User: The target is the DUF4231 domain-containing protein from Providencia.

Target sequence: MNKEQFNELERDYSNAESNRKWGMYIFIGAILVMIANISWGWSDSPVFVGIIIGGSLVFSAINYEKSKVLKRKLDQICTSRYGKTYKDSLIEIIHDKWI

Starting minibinder: PSFLLLFLLFFLFYPVRKHFIAKKKVKKGYKEVKKIKDKEEKENTIVKILKDFMESGELEESDLTEFVILAKEELDKQ

Computed backbone of the complex, before any changes:
């Protein structure tokens, strides 16, 4: 495994975690909009908000599973190379100049 | 009904605020790294900031990964 492949894994992990968090923020926000719509009789269509609730949850779940797989890969690589998990190897990663 | 909605809004803003604060800390650390021109000093400063982040326990692993990505990009510019 070369430096570019490892850097790509790190970037993919960071992106998956960001997507998971944004999906959860949208999910919770949409639930609040649905509660407000029911409570105050807003003109918003509940079908549209329901689609957003379902979609954001699926989006978060997909990215959560993706981040778990990527974290496992990063941990395996760092265990093989440094004998520690990815989180514990960050200093070595900064110092290590891959070919 | 209004109190329930306001209560839920306050509980939702706490994790978003915490996430935003973490991003600010990472960006601030990166800005400090960018000021350093000497590659060896830059690398030592990156390690120092990373150790501070890990010791504080306020940042998640993904936040640490983001800082590491930015730091490596800055080192590669040398």
């Amino acid at each position: 495994m070369n430096k570019e492949q490892f850097n790509e894994l790190e970037r993919d992990y960071s992106n998956a975690e960001s997507n998971r968090k944004w999906g959860m923020y949208i999910f919770i926000g949409a639930i609040l909009v649905m509660i407000a719509n029911i409570s105050w009789g807003w003109s918003d269509s509940p079908v549209f908000v329901g689609i957003i609730i379902g979609g954001s949850l699926v989006f978060s779940a997909i990215n959560y599973e993706k981040s778990k797989v990527l974290k496992r890969k990063l941990d395996q690589i760092c265990t093989s190379r440094y004998g520690k998990t990815y989180k514990d190897s960050l200093i070595e990663i900064i110092h290590d100049k891959w070919i | 009904p209004s109190f329930l909605l306001l209560f839920l809004l306050f509980f939702l803003f706490y994790p978003v605020r915490k996430h935003f604060i973490a991003k600010k800390k990472v960006k601030k650390g990166y800005k400090e790294v960018k000021k350093i021109k000497d590659k060896e000093e830059k690398e030592n400063t990156i390690v120092k900031i990373l150790k501070d982040f890990m010791e504080s326990g306020e940042l998640e692993e993904s936040d640490l990964t983001e800082f590491v990505i930015l730091a490596k990009e800055e080192l590669d510019k040398q």

All structures and binding effects here come from computation rather than measurement.

Does M54Q disrupt the binder's association with the target?

Advisor: No, predicted association is essentially unaffected. In the binder's second helix, M54 only grazes target K87, while glutamine hydrogen-bonds to that residue's backbone. The new bond may merely repay the cost of taking an amide out of water. The starting design remains the incumbent, the best so far.

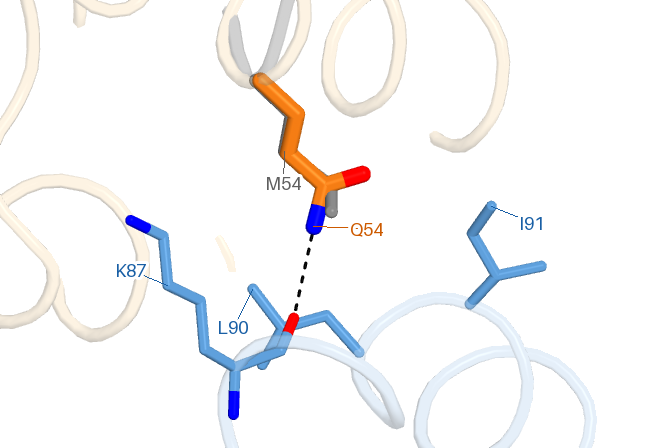
M54Q beside target K87, L90 and I91, with the old side chain gray, the new one orange and target residues blue. In every panel, a dashed line is a polar contact in that particular model; the text counts only contacts that most of the models share.

User: Do L50F and E66R reduce how well the binder holds onto the target?

Advisor: Yes, the predicted hold is reduced. In helix 2, F50 rests against target L90 and I91 as leucine does. In helix 3, R66 turns a faint contact with target S14 into a hydrogen bond. However, binder E43, V47 and L64 lose contacts with target H95, I91 and L90, respectively. The bulkier ring may displace its neighbours, but neither edit is isolated. Both are dropped.

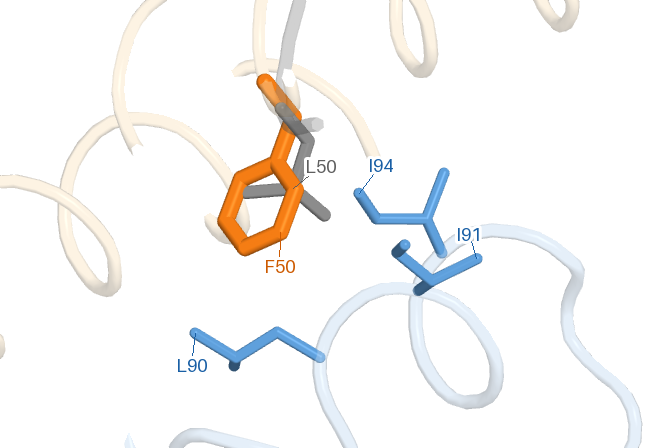
L50F with target L90, I91 and I94.

User: Would P1D with V47A help or hurt the interaction?

Advisor: Help, according to the predictions. Binder position 1 has no lasting target contact as either residue. In helix 2, alanine gives up valine's packing against target I91 and only brushes I91 and H95. Binder L8 gains target I35, while V68 and K72 lose target L90 and I93. These contacts don't explain the gain, and neither edit can claim it alone. This mutant becomes the incumbent.

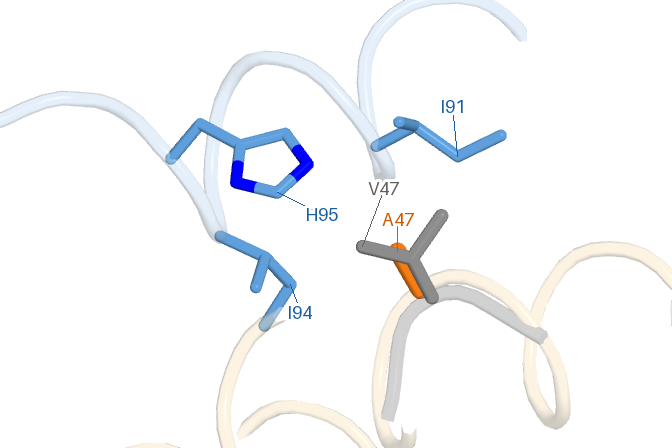
V47A with target I91, I94 and H95.

User: Do E61I and K72N disrupt association?

Advisor: No, modelled association is about the same. Both sit in helix 3. I61 loses the salt bridge to target K71, but escapes the like charge of target D75 and adds packing against target Y13. N72 gives up a hydrogen bond to target N7 and a salt bridge to target E10. Gains and losses may cancel, and the incumbent stays.

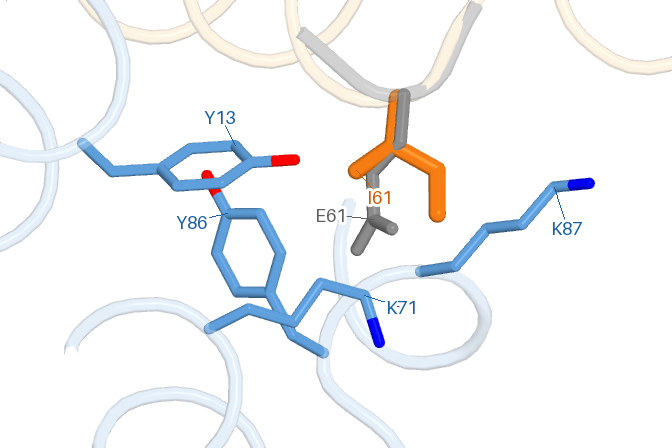
E61I with target Y13, K71, Y86 and K87.

User: Do K51E and L75E loosen the binder's hold?

Advisor: Yes, the hold is predicted to weaken. Position 51 in helix 2 lies against target I91 as either residue, while position 75 in helix 3 loses its light touch on target I94. Carboxylates may be poor neighbours for these nonpolar side chains, though the blame can't be divided. Neither edit is kept.

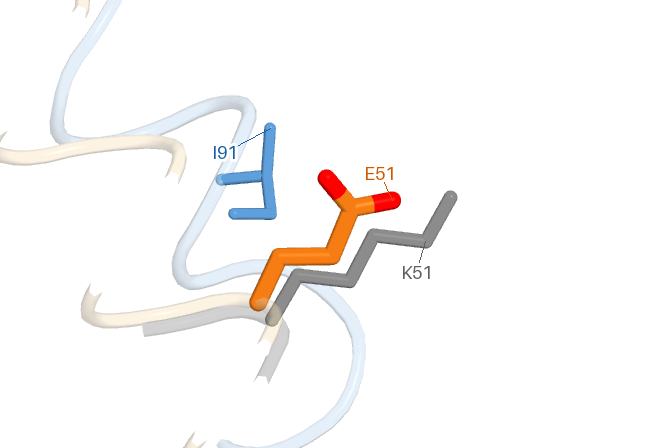
K51E with target I91.

User: Would I21M with A47V help or hurt?

Advisor: Neither, really, in the predictions. Position 21 in helix 1 stays out of steady contact. V47 restores packing against target I91, and binder V68 and K72 regain target L90 and I93. Since valine returns without evident cost, alanine may not be what drives the earlier gain, although I21M clouds that comparison. The incumbent is unchanged.

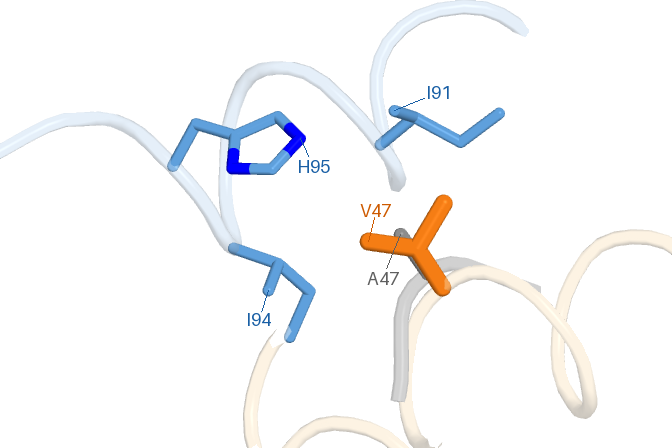
A47V with target I91, I94 and H95.

User: Does E43D disrupt association with the target?

Advisor: Yes, computed association is disrupted. In the incumbent, E43 of helix 2 lies against target H95 and forms a salt bridge with target K97. Aspartate only skims target I94 and H95, and binder L8 also loses target I35. The charge is the same but the side chain is one carbon shorter, so reach seems to matter. E43 stays.

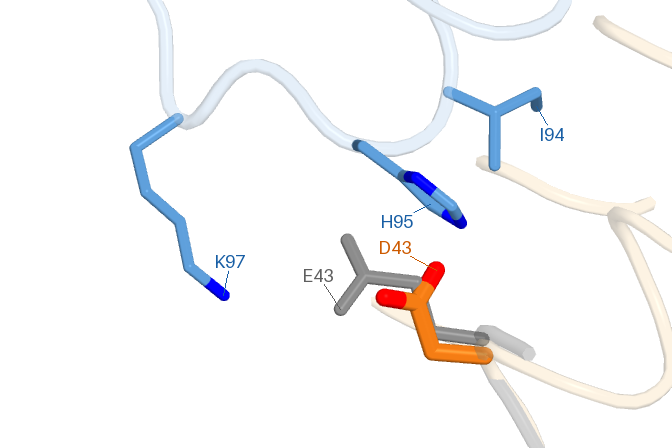
E43D with target I94, H95 and K97.

User: Does P15M reduce how well the binder holds on?

Advisor: No, the predicted hold becomes firmer. P15 in helix 1 hardly reaches target Y25, whereas methionine settles against both Y25 and I28. Binder F11 also gains target I28 and H19 hydrogen-bonds to target Y25, though L8 loses target I35. A flexible nonpolar chain probably suits this hydrophobic surface, and replacing proline may let the helix form more regularly. P15M joins P1D and V47A in the incumbent.

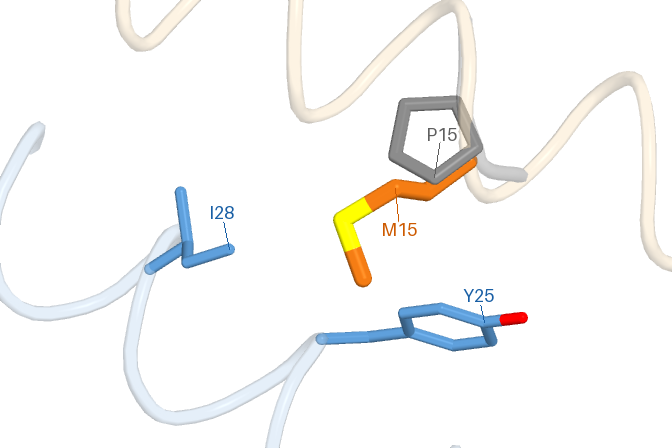
P15M with target Y25 and I28.

User: Would L12S help or hurt the interaction?

Advisor: It is predicted to hurt. L12 in helix 1 covers target Y25 and I28, while small, polar serine makes only glancing contact with target I28 and L32. Binder V16 and F20 also lose target Y25 and W22, although E43 regains its bridge to target K97. Leucine appears to anchor this hydrophobic stretch, and it is retained.

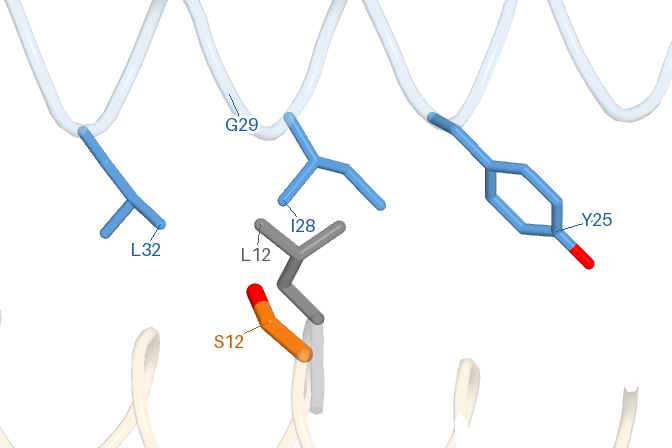
L12S with target Y25, I28, G29 and L32.

User: Do E60L and L64M disrupt association?

Advisor: No, association is expected to be much the same. In the loop before helix 3, L60 sheds both a salt bridge to target K21 and a like-charge encounter with target E17, possibly an even trade. In helix 3, M64 keeps leucine's contacts with target K87 and L90. Added contacts from binder E43, M54 and E61 bring no clear benefit, so the incumbent stands.

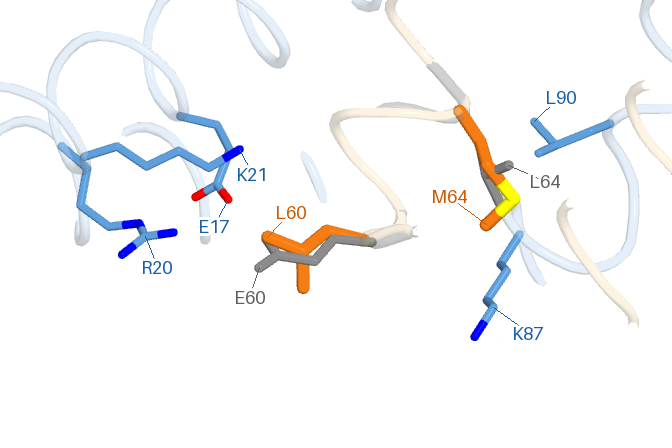
L64M and E60L with target E17, R20, K21, K87 and L90.

User: Does E61D weaken the hold on the target?

Advisor: No, the computed hold is essentially unaffected. In helix 3, aspartate keeps the salt bridge to target K71, adds one to K87 and avoids D75, but no longer leans on target Y86. Binder E43 and L64 lose some packing, while V68 gains some. Better charge pairing may offset the lost packing. The incumbent keeps E61.

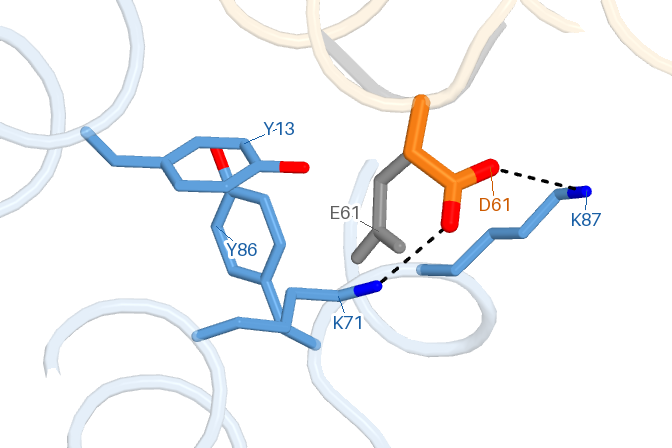
E61D with target Y13, K71, Y86 and K87.

User: Would L75W help or hurt?

Advisor: Neither, as modelled. Near the end of helix 3, L75 just brushes target I94. Tryptophan reaches target I99, and binder E43 pairs with target K97. I99 ends the target sequence shown and may be too mobile to offer much. The edit is not carried forward.

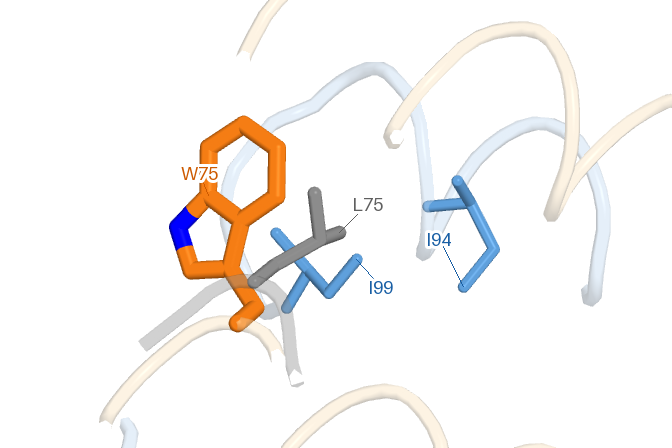
L75W with target I94 and I99.

User: Do A47V and A71G disrupt association?

Advisor: No, predicted association hardly changes. In this incumbent A47 already sits against target I91, and valine extends that to I94. G71 in helix 3 loses a faint contact with target I94. Binder V68 and K72 gain packing while L64 loses some. Glycine's low helix propensity could cancel a benefit, but valine brings no gain alongside I21M either. The incumbent stays.

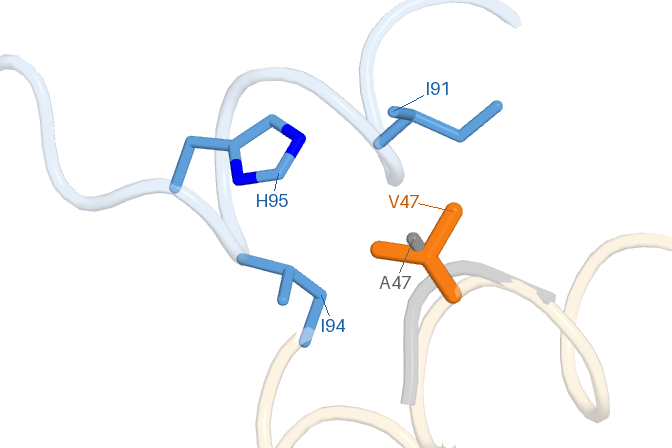
A47V with target I91, I94 and H95.

User: Do V16W and E43A reduce the binder's hold?

Advisor: Yes, the predicted hold is greatly reduced. In helix 1, V16 rests on target Y25, but tryptophan finds no stable contact, and binder F20 loses target W22. In helix 2, A43 forfeits glutamate's hydrogen bond and packing with target H95. Weakening two separate patches may explain the size of the loss. That fits E43D, though each edit's share is unknown. Both are discarded.

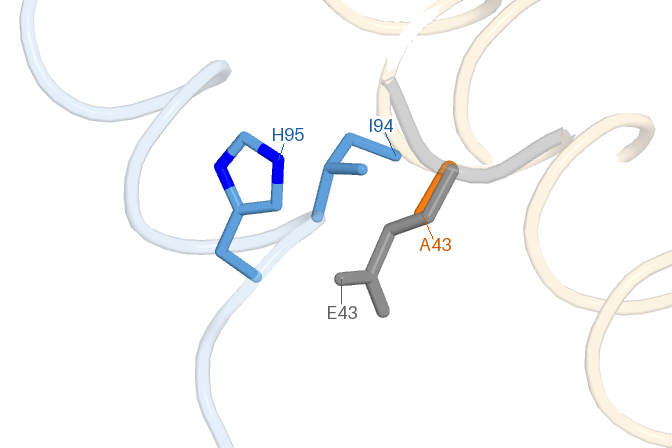
E43A with target I94 and H95.

User: Would F20L help or hurt the interaction?

Advisor: Neither, really, by prediction. F20 in helix 1 lies against target W22, and leucine makes no lasting contact. That aromatic pairing therefore seems to contribute little, and its loss probably doesn't explain the L12S or V16W/E43A results. The incumbent keeps F20.

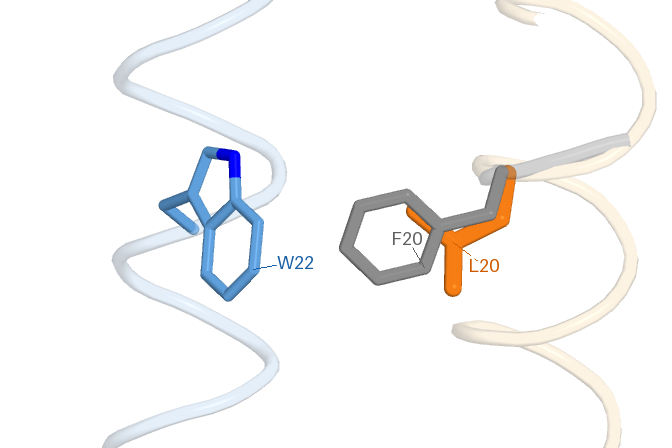
F20L with target W22.

User: Do A47W and S62N disrupt association?

Advisor: Yes, association is predicted to suffer. W47 in helix 2 still meets target I91. N62 in helix 3 keeps serine's packing with target Y13 and E17 and its hydrogen bond to target K21, and binder V68 gains target L90. The contacts don't account for the decline. Tryptophan's bulk is a possible cause, but it isn't tested alone. Neither edit is kept.

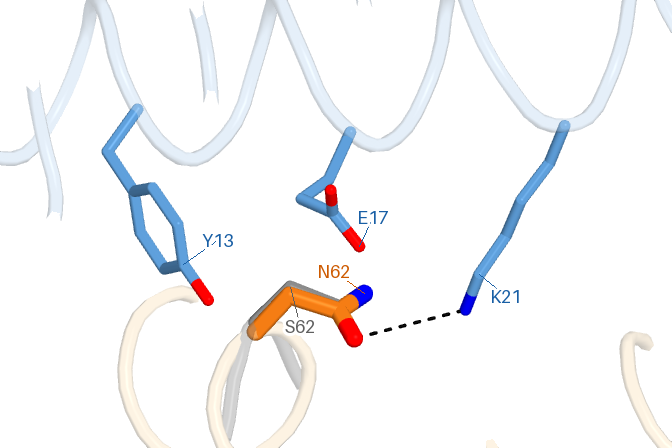
S62N with target Y13, E17 and K21.

User: Do S62Q and D76K loosen the hold?

Advisor: No, the modelled hold is about the same. Both are in helix 3. Q62 keeps its contacts with target E17 and K21, and trades Y13 for packing and hydrogen bonds with target S14. K76 loses aspartate's salt bridge to target K3. The effects may balance, or both may be small. The incumbent remains.

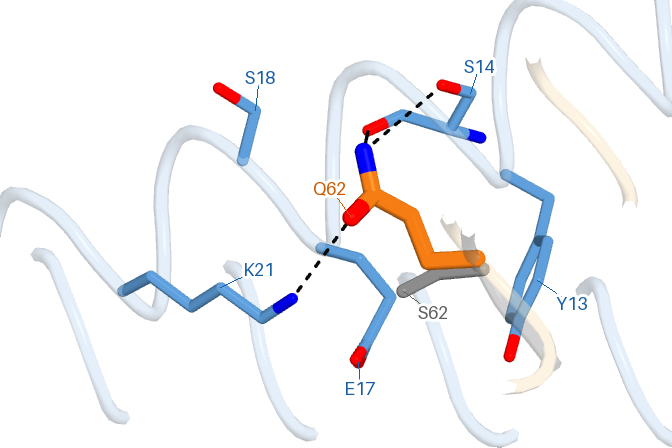
S62Q with target Y13, S14, E17, S18 and K21.

User: Would I46L help or hurt?

Advisor: Hurt, the predictions say. I46 in helix 2 fits against target I94, which leucine scarcely reaches. Binder L50 and V68 pick up target I94 and L90, while E61 and L64 lose packing with target Y86 and K87. The two side chains are equal in size, so isoleucine's branching near the backbone probably fits better. I46 stays.

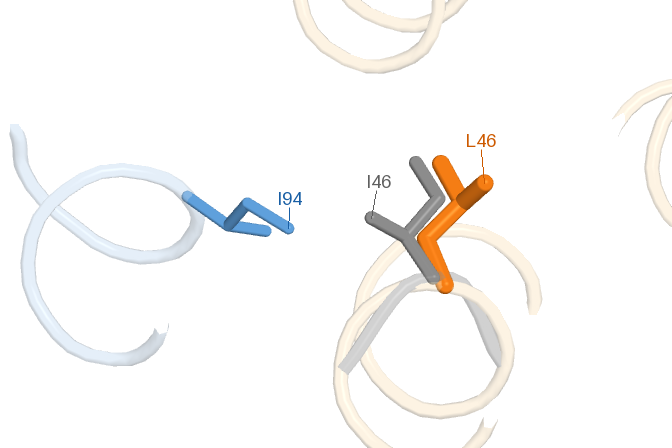
I46L with target I94.

User: Which design is best overall?

Advisor: The incumbent carrying P1D, P15M and V47A. It is predicted to bind far better than the starting design, and its interface is modelled with confidence.

Final sequence: DSFLLLFLLFFLFYMVRKHFIAKKKVKKGYKEVKKIKDKEEKENTIAKILKDFMESGELEESDLTEFVILAKEELDKQ

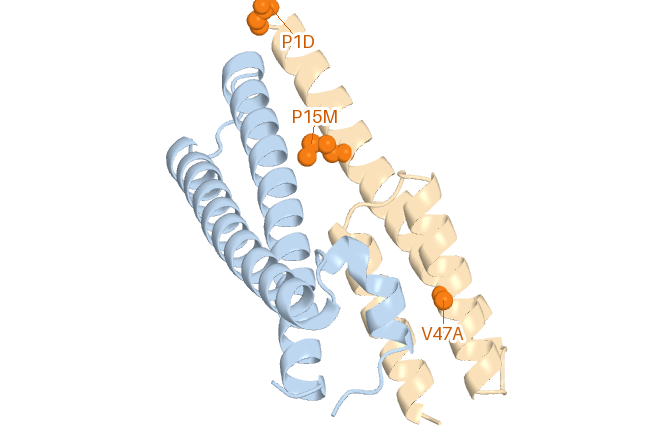
The final complex, with the target pale blue, the binder pale orange and the side chains changed by P1D, P15M and V47A as orange spheres.

User: What does this target want from a binder?

Advisor: The predictions favor a continuous nonpolar face on binder helix 1. L5 and L8 cover target L32, while F11, L12, M15 and V16 cover the patch formed by target Y25 and I28, with H19 hydrogen-bonding to Y25. Single edits support leucine over serine at 12 and methionine over proline at 15.

On helix 2, they favor reach and shape: glutamate at 43 for target H95 and K97, and isoleucine at 46 for target I94. L50 and a small residue at 47, alanine or valine, complete the packing around target L90 and I91.

Helix 3 meets a more polar surface and seems more tolerant, accepting substitutions at 61, 62, 64, 72 and 76, mostly in pairs, without clear gain. Binder T65, I69 and E73 engage the region around target E10 and R11, but their importance is untested.

The predictions argue against shortening residue 43, shifting the branch at 46 or making 12 small and polar. Less certainly, because the evidence comes from paired edits, they disfavor large aromatics at 16, 47 and 50 and new acidic residues beside target I91 and I94.